# Shaping a nanobody against a sigma-70 region 2 protein

## The starting design

The starting design was a 114-residue nanobody (VHH), modelled against a mostly helical face of an RNA polymerase sigma-70 region 2 domain-containing protein from Spirochaetota. Every structure and binding outcome here came from computation, not experiment.

Target sequence: METSVMFILMAIIGWSNDDFEKLKNGDTAMLEKLYIDYKSNIFRFIFLKTRGNKELAEDIFSETFHSALSSVGTLKNNTNIRSWLIKIAHRRYIDFVRKNIRDEKINNMLIMTHTEYQEDTSPGIVIEQEKELAFNCAMENLKDMYKQVLTLKYIEKKSVLEISTIIMKNERETEGLLYRARNTLKKEIKSIMER

Starting nanobody: QVQLVESGGGLVQAEGSLRLSCLVSGDPSFVFSIGWYRQAPGKQREFVARIILDIKISYADSVRGRFTISKDNSKKTLYLQMGSLQPEDTAVYYCRLAPLGDYWGQGTQVTVSS

This is the structural model for those sequences.
Amino acid sequence: METSVMFILMAIIGWSNDDFEKLKNGDTAMLEKLYIDYKSNIFRFIFLKTRGNKELAEDIFSETFHSALSSVGTLKNNTNIRSWLIKIAHRRYIDFVRKNIRDEKINNMLIMTHTEYQEDTSPGIVIEQEKELAFNCAMENLKDMYKQVLTLKYIEKKSVLEISTIIMKNERETEGLLYRARNTLKKEIKSIMER
Amino acid sequence: QVQLVESGGGLVQAEGSLRLSCLVSGDPSFVFSIGWYRQAPGKQREFVARIILDIKISYADSVRGRFTISKDNSKKTLYLQMGSLQPEDTAVYYCRLAPLGDYWGQGTQVTVSS
């Protein structure tokens, strides 16, 4: 399973429509959930952008989540949260580059940190690897039908009607399968992570 | 290495007050959330109060108006001022810090007698 598909499914199984509405209204539990669910992915993006400069990456990461807090109320119901955070992070990175492009000290820091990225130095990166292993394990343990409906819905982006036609069930039965598949995946991931 | 050490718990009579402290040692690079949670015997750990990005403060409904969260960045210390304490506030209170990692203290016992 590709890392991007894993991330999408893990984010989706953790977010209800009610959770999303609470997030848009600035609920602090949902703001914390947003951070926990996306922090590792966003930090990794920024860390790679800054060529492994941890201090710079942390500054941009901080500005990204401050901006996210300020603008969370403008989210639309169909917003891809990861893409929204990445756009903010990219904007903050570009602002930094514009302000500091001729600073000789900054240039020297960029040169010194342009060596190969090493994956294992961030606590968030270690936690992300454990989640990825648990996700892959949990997906392998799912019944074939559960794996199929999750793949059709979240990877192939089929509607419930389209999925119902493919699996030869009515829409109500298809929604029930999706609900159970998501909950089974969530339960399996939690069980593996808690060992 | 980041560590959290809670203090200020103890035995107090109903309607009494306590102030909990949480000392943050080490260097957390970025702190999105810092707050207090509690766990009563036989119950799940529950949210008490949190601060998001030094801007947004929230409280559990059960403690709103009685508890006040605050912090002193110069002392790297988070506080929970607890007033009008009731026996149902009896729990182990935990400090939590959410930088890139997720850190919890060992907890401090608060016991409220009737």

Numbering runs sequentially along each chain, not by an antibody scheme. In the binder's CDR1, Phe30 lay against target Tyr35, Phe61 and Ser62, and Phe32 against target Leu31, Tyr35 and Phe65. Target Glu32 formed salt bridges with binder Arg50 and Arg96 and hydrogen bonds with binder Ser33 and Tyr37. CDR2 gathered around target Thr28 and reached target His66 and Leu69. The CDR3 backbone hydrogen-bonded to target Tyr35 and Lys39, while binder Leu100 rested on target Phe43 and Phe61.

Each variant was built on the incumbent, the best design so far, and compared with it.

## Variant 1: Ser33Thr/Leu53Ala

The binder carrying Ser33Thr/Leu53Ala was predicted to fall far short of the incumbent. Binder Ser33 had hydrogen-bonded to target Glu32, and binder Leu53 had leaned on target His66 and Leu69. The variant could not be placed reliably on the target. Alanine removes nonpolar surface and threonine adds a methyl group that might crowd its neighbours, so either change could have been responsible.

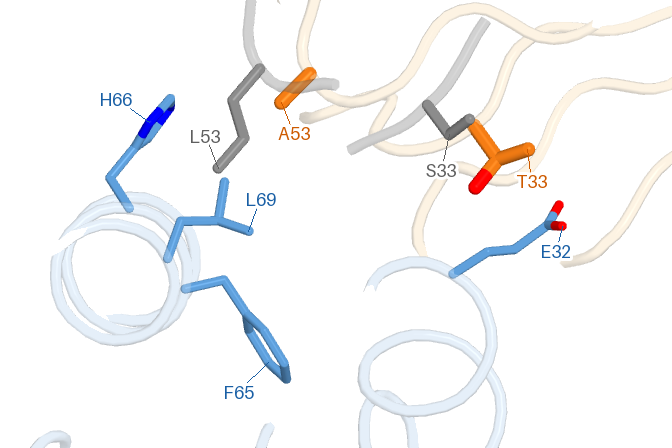
Ser33Thr/Leu53Ala, with old side chains in gray, new ones in orange, and target Glu32, Phe65, His66 and Leu69 in blue. In every panel, a dashed line is a polar contact in that particular model; the discussion ignores those that don't recur across predictions.

## Variant 2: Leu53Val/Ser58Thr

Set against the incumbent, Leu53Val/Ser58Thr was a much weaker predicted binder, with no dependable binding geometry. Valine may have been too short to reach target His66 and Leu69, or threonine may have disturbed the hydrogen bond from binder Ser58 to target Thr28. The effects could not be separated.

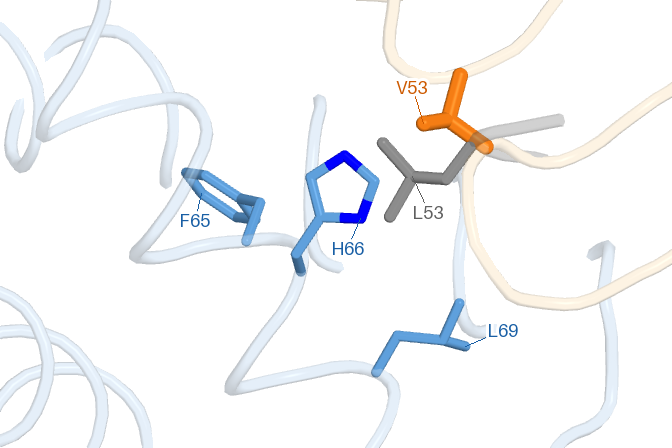
Leu53Val laid onto the earlier design's pose, beside target Phe65, His66 and Leu69.

## Variant 3: Phe32Leu

With Phe32Leu, predicted binding deteriorated sharply. The binder's ring had sat among target Leu31, Tyr35 and Phe65, and without it no convincing complex emerged. Leucine is also hydrophobic, so this single change suggested that the site needed the size or flat aromatic face of phenylalanine.

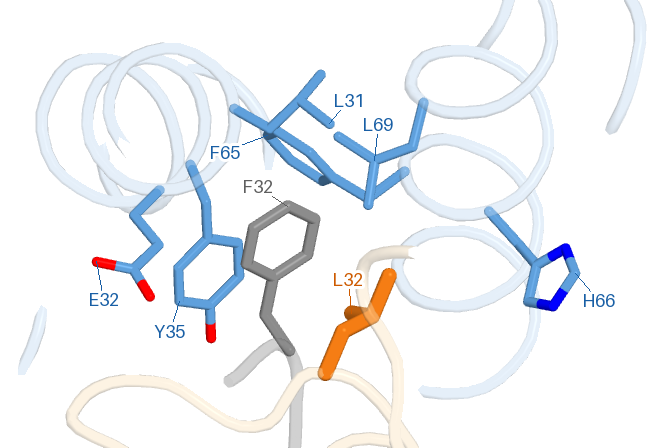
Phe32Leu among target residues including Leu31, Tyr35 and Phe65.

## Variant 4: Ile55Arg/Lys56Leu

The binder carrying Ile55Arg/Lys56Leu outperformed the incumbent in predicted binding. Binder Arg55 kept isoleucine's contact with target Leu69 and added hydrogen bonds to target Ser70 and the backbone of target His66. Arginine can suit such a mixed surface because its hydrocarbon stem ends in a hydrogen-bond donor group.

Binder Leu56 touched only target Thr28, whereas lysine had also reached target Gly26 and Leu31. The new hydrogen bonds offered a plausible explanation, though neither change was tested alone. Both were carried forward.

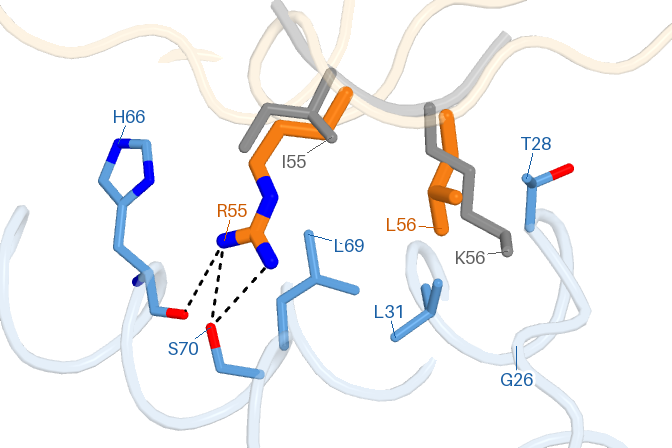
Ile55Arg/Lys56Leu with target Gly26, Thr28, Leu31, His66, Leu69 and Ser70.

## Variant 5: Phe32Lys/Leu100Thr

Against the new incumbent, Phe32Lys/Leu100Thr was computed to be a far weaker binder, and its placement was uncertain. Lysine brought a charge to the position that had faced target Leu31, Tyr35 and Phe65. Threonine offered less nonpolar surface where binder Leu100 had met target Lys39, Phe43 and Phe61. Either could have undermined hydrophobic packing.

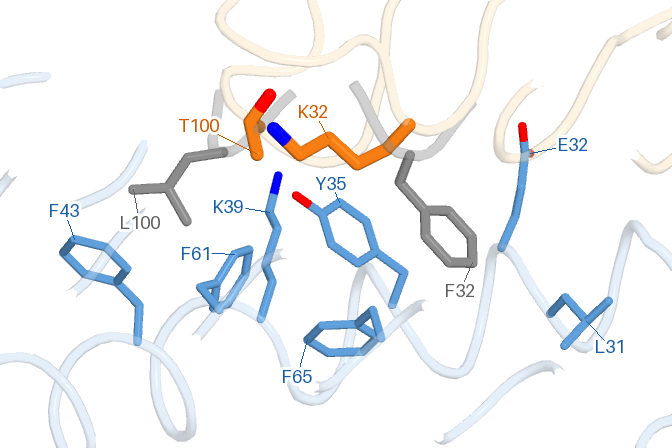
Phe32Lys/Leu100Thr laid onto the earlier pose, near target Leu31, Tyr35, Lys39, Phe43, Phe61 and Phe65.

## Variant 6: Phe32Leu

When Phe32Leu was tried on the updated incumbent, modelled binding again dropped steeply. No reliable arrangement replaced the ring's contacts with target Leu31, Tyr35 and Phe65. The revised CDR2 apparently could not make up for losing this CDR1 side chain.

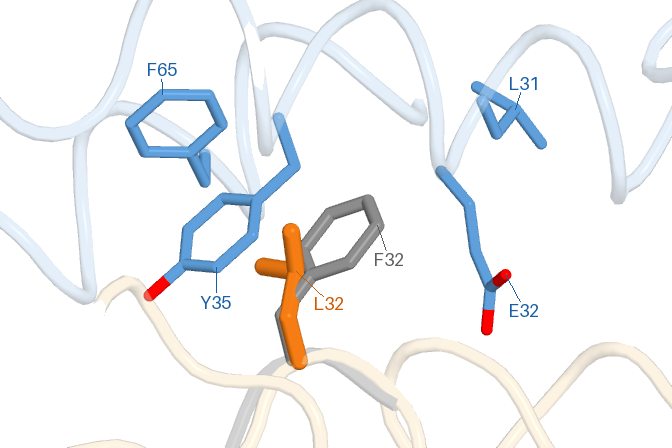
Phe32Leu laid onto the earlier pose, beside target Leu31, Glu32, Tyr35 and Phe65.

## Variant 7: Arg50Ile/Asp102Ser

Carrying Arg50Ile/Asp102Ser, the binder was predicted to underperform the incumbent. Binder Ile50 still touched target Thr28 and Glu32 but lacked arginine's hydrogen bond to the former and salt bridge to the latter. Binder Asp102 had only grazed target Lys39, and serine made no lasting contact.

Elsewhere, target Glu32 lost its packing with binder Ser33 and its hydrogen bond from binder Tyr37, and target Lys39 lost its bond to the binder's Gly101 backbone. A thinner polar network probably contributed, though neither change was isolated.

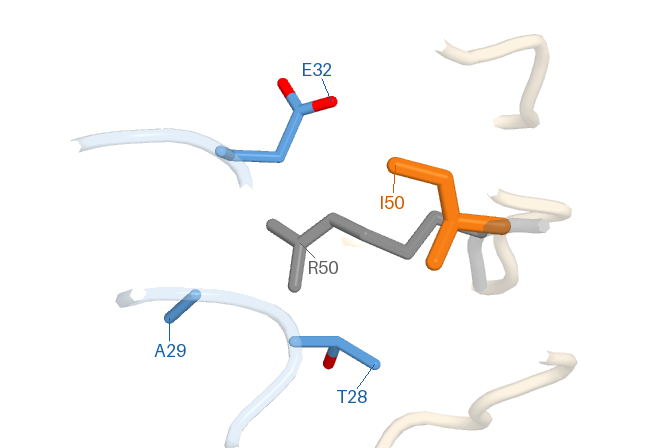
Arg50Ile beside target Thr28, Ala29 and Glu32.

## Variant 8: Leu53Tyr/Gly101Phe

Compared with the incumbent, Leu53Tyr/Gly101Phe was expected to bind much more weakly. Binder Tyr53 still met target His66 and Leu69. Binder Phe101 merely brushed target Lys39 and Asp120, losing glycine's backbone hydrogen bond to that lysine.

Binder Arg55 lost contact with target Leu69 and Ser70, and binder Arg50 no longer packed against target Thr28. A hydrogen bond from binder Ser29 to target Glu58 and a salt bridge from binder Asp102 to target Lys39 appeared but did not compensate. The added rings may have displaced their neighbours.

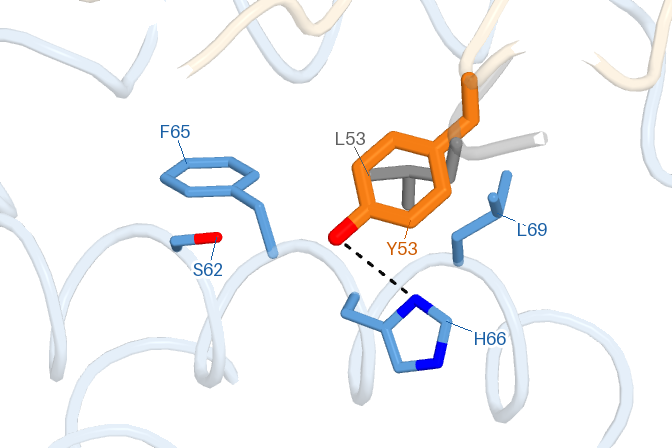
Leu53Tyr beside target Ser62, Phe65, His66 and Leu69.

## Variant 9: Phe32Asp/Leu53Tyr

For Phe32Asp/Leu53Tyr, computed binding worsened greatly, leaving no trustworthy model of the complex. Burying aspartate against target Leu31, Tyr35 and Phe65 would probably be costly, since a carboxylate must give up its water. Tyrosine's extra bulk near target His66 and Leu69 may also have mattered.

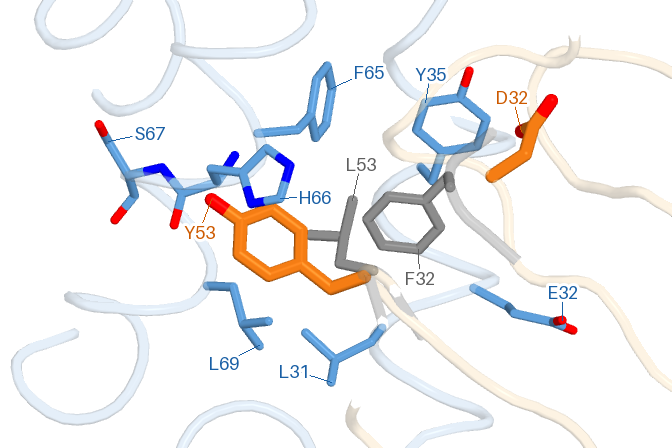
Phe32Asp/Leu53Tyr laid onto the earlier pose, near target Leu31, Tyr35, Phe65, His66 and Leu69.

## Variant 10: Phe30His

The binder bearing Phe30His fell behind the incumbent in predicted binding. Histidine kept the contacts with target Phe61 and Ser62 but left target Tyr35, instead touching target Glu58 and hydrogen-bonding to its backbone. Binder Phe32 also gained contact with target Glu32. A nonpolar ring against target Tyr35 seemed to be worth more than these additions.

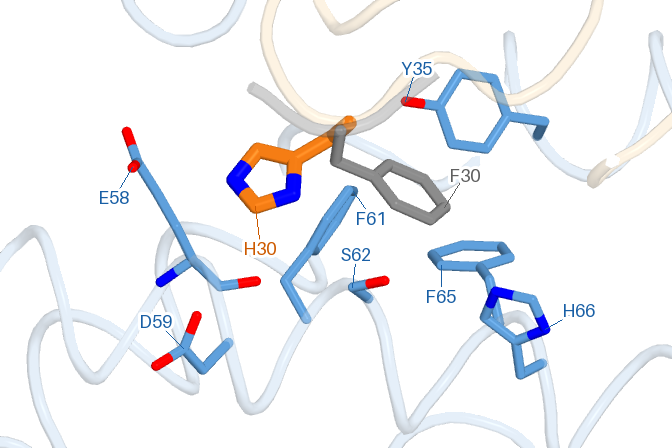
Phe30His among target residues including Tyr35, Glu58, Phe61 and Ser62.

## Variant 11: Ile52Leu/Leu53Val

Next to the incumbent, Ile52Leu/Leu53Val was a far poorer predicted binder and found no well-defined position. Binder Ile52 had touched target Thr28, and binder Leu53 had touched target His66 and Leu69. Both replacements stayed hydrophobic, which pointed to shape. Leu53Val had now appeared in two large losses, each time with another change.

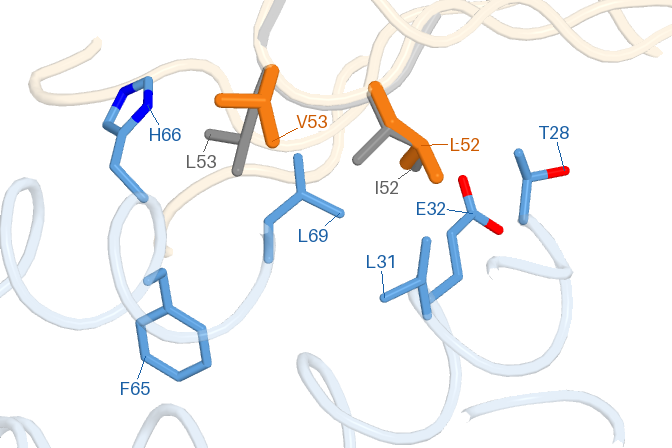
Ile52Leu/Leu53Val laid onto the earlier pose, near target Thr28, Leu31, His66 and Leu69.

## Variant 12: Phe32Ile/Pro99Ile

With Phe32Ile/Pro99Ile, predicted binding deteriorated severely, and the new contacts could not be assigned. Like leucine, isoleucine offered no ring to target Leu31, Tyr35 and Phe65, so the result fitted the earlier changes to binder Phe32. Replacing binder Pro99, whose backbone had bonded to target Tyr35, had an unknown share in the loss.

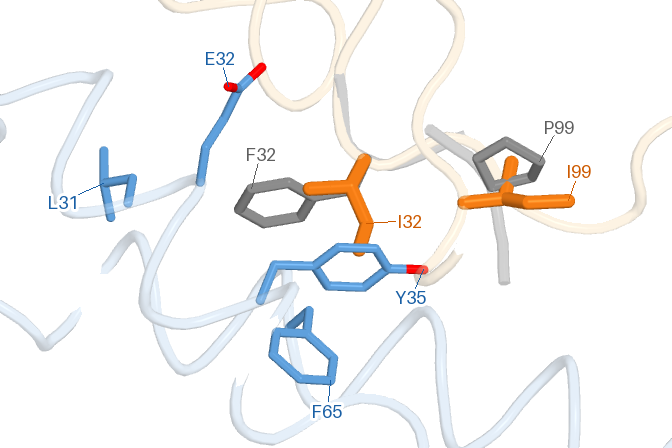
Phe32Ile/Pro99Ile laid onto the earlier pose, beside target Leu31, Glu32, Tyr35 and Phe65.

## Variant 13: Arg50Gln

The binder carrying Arg50Gln was predicted to trail the incumbent by a wide margin. Shorter and uncharged, glutamine only skimmed target Thr28 and Glu32, without arginine's hydrogen bond or salt bridge. Binder Ser33 also lost its hold on target Glu32, and binder Phe32 exchanged target Phe65 for that glutamate. A new hydrogen bond from binder Ser29 to target Glu58 did not offset this.

Together with Arg50Ile/Asp102Ser, which kept the packing at this position and fared less badly, the result suggested that arginine supplied both useful charge and close contact.

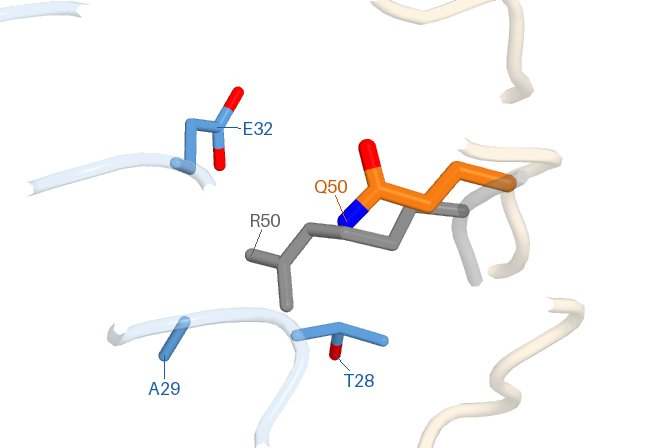
Arg50Gln beside target Thr28, Ala29 and Glu32.

## Variant 14: Pro99Ser

Set against the incumbent, Pro99Ser was a stronger predicted binder. Binder Ser99 kept the backbone hydrogen bond to target Tyr35 and gained one to target Lys39, while binder Gly101 lost its own bond to that lysine. This exchange did not clearly explain the gain, although removing proline's ring may have let CDR3 settle more comfortably. The change was carried forward.

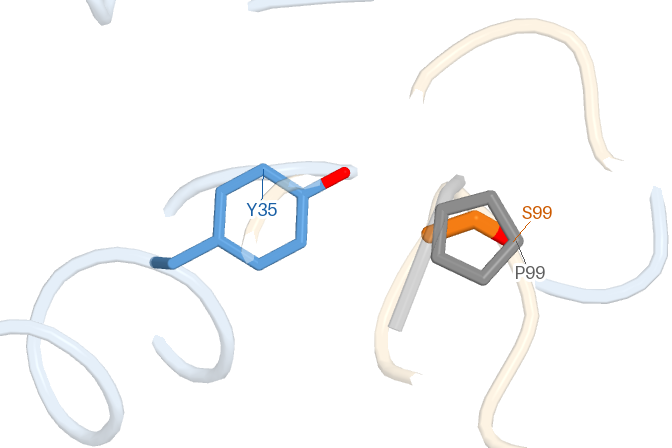
Pro99Ser beside target Tyr35.

## Variant 15: Leu53Tyr/Asp102Tyr

For Leu53Tyr/Asp102Tyr, modelled binding declined sharply. Binder Tyr53 retained target His66 and Leu69, reached target Phe65 and hydrogen-bonded to the backbone of target Ser62. Binder Tyr102 lay against target Ile36 and Lys39, where aspartate had scarcely reached the lysine. Binder Ile52 and Leu100 also gained contacts, with target Leu31 and Glu58 respectively.

However, binder Phe32 lost target Phe65, and target Glu32 lost packing from binder Ser33 and the hydrogen bond from binder Tyr37. The new contacts may have come at the expense of more valuable ones.

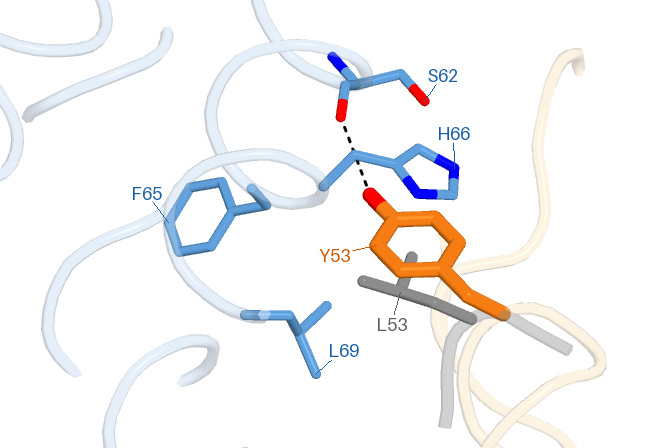
Leu53Tyr with target Ser62, Phe65, His66 and Leu69.

## Variant 16: Ile52Val

The binder carrying Ile52Val roughly matched the incumbent in predicted binding. Valine touched target Thr28 as isoleucine had, suggesting that the extra carbon contributed little. The incumbent kept its isoleucine.

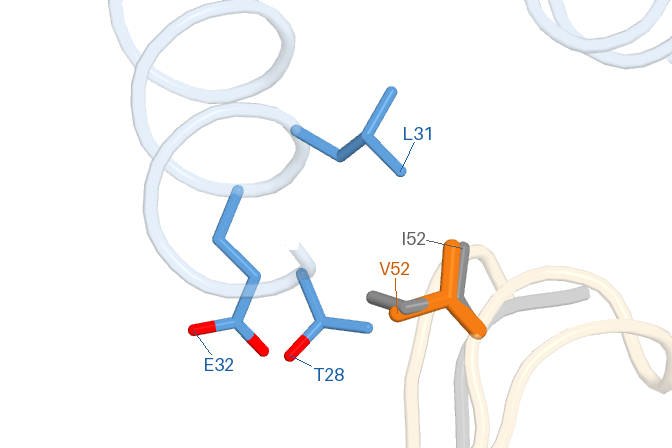
Ile52Val beside target Thr28, Leu31 and Glu32.

## Variant 17: Ala98Leu/Leu100Phe

Compared with the incumbent, Ala98Leu/Leu100Phe was computed to be a stronger binder. Binder Ala98 had hardly reached target Tyr35, whereas leucine settled against target Glu32, Tyr35 and Ile36. Binder Phe100 preserved the backbone hydrogen bonds to target Tyr35 and Lys39 and the contacts with target Phe43 and Phe61, although binder Ser99 lost its bond to target Lys39.

Leucine may have filled unused space, and phenylalanine may have suited its aromatic neighbours, but their contributions were not separated. Both changes were kept.

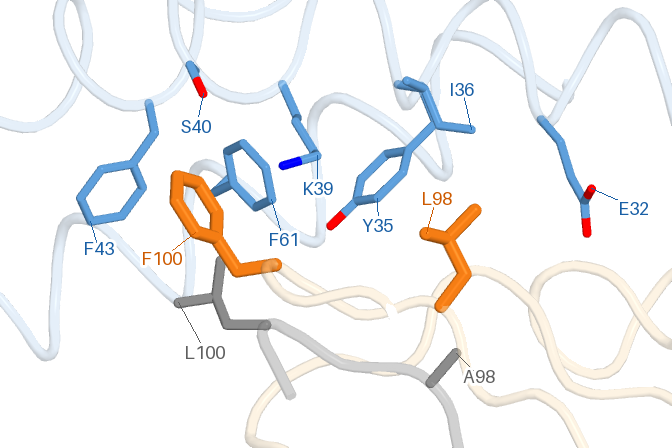
Ala98Leu/Leu100Phe among target residues including Glu32, Tyr35, Ile36, Lys39, Phe43 and Phe61.

## The resulting design

The best design overall carried Ile55Arg/Lys56Leu/Ala98Leu/Pro99Ser/Leu100Phe. It was predicted to bind far better than the starting nanobody, and its interface was modelled with confidence.

Final nanobody: QVQLVESGGGLVQAEGSLRLSCLVSGDPSFVFSIGWYRQAPGKQREFVARIILDRLISYADSVRGRFTISKDNSKKTLYLQMGSLQPEDTAVYYCRLLSFGDYWGQGTQVTVSS

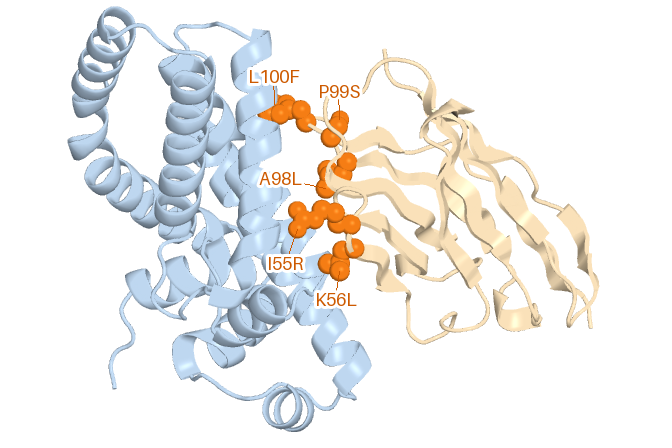
The final complex, with the target in pale blue, the binder in pale orange and side chains that differ from the start as orange spheres.

## What this target wants from a binder

The predictions favored nonpolar aromatic rings against the target's Tyr35, Phe61 and Phe65. Binder Phe32 was the clearest case, since every variant replacing it fared far worse, and phenylalanine also beat histidine at binder position 30. At target Glu32 and Thr28, they favored the long, positive Arg50 of the binder, accompanied by its Ser33, Ser58 and Arg96.

In CDR2, they favored Arg55 paired with Leu56 and accepted isoleucine or valine at position 52. Leucine remained the safest choice at binder position 53, although it was never changed alone. In CDR3, they favored serine over proline at position 99 and the larger hydrophobic pair Leu98 and Phe100, with backbone hydrogen bonds to target Tyr35 and Lys39 preserved.

The predictions argued against aliphatic or charged replacements for binder Phe32, neutral replacements for binder Arg50, and bulky additions that gained contacts while disturbing those around target Glu32, Phe65 or Ser70.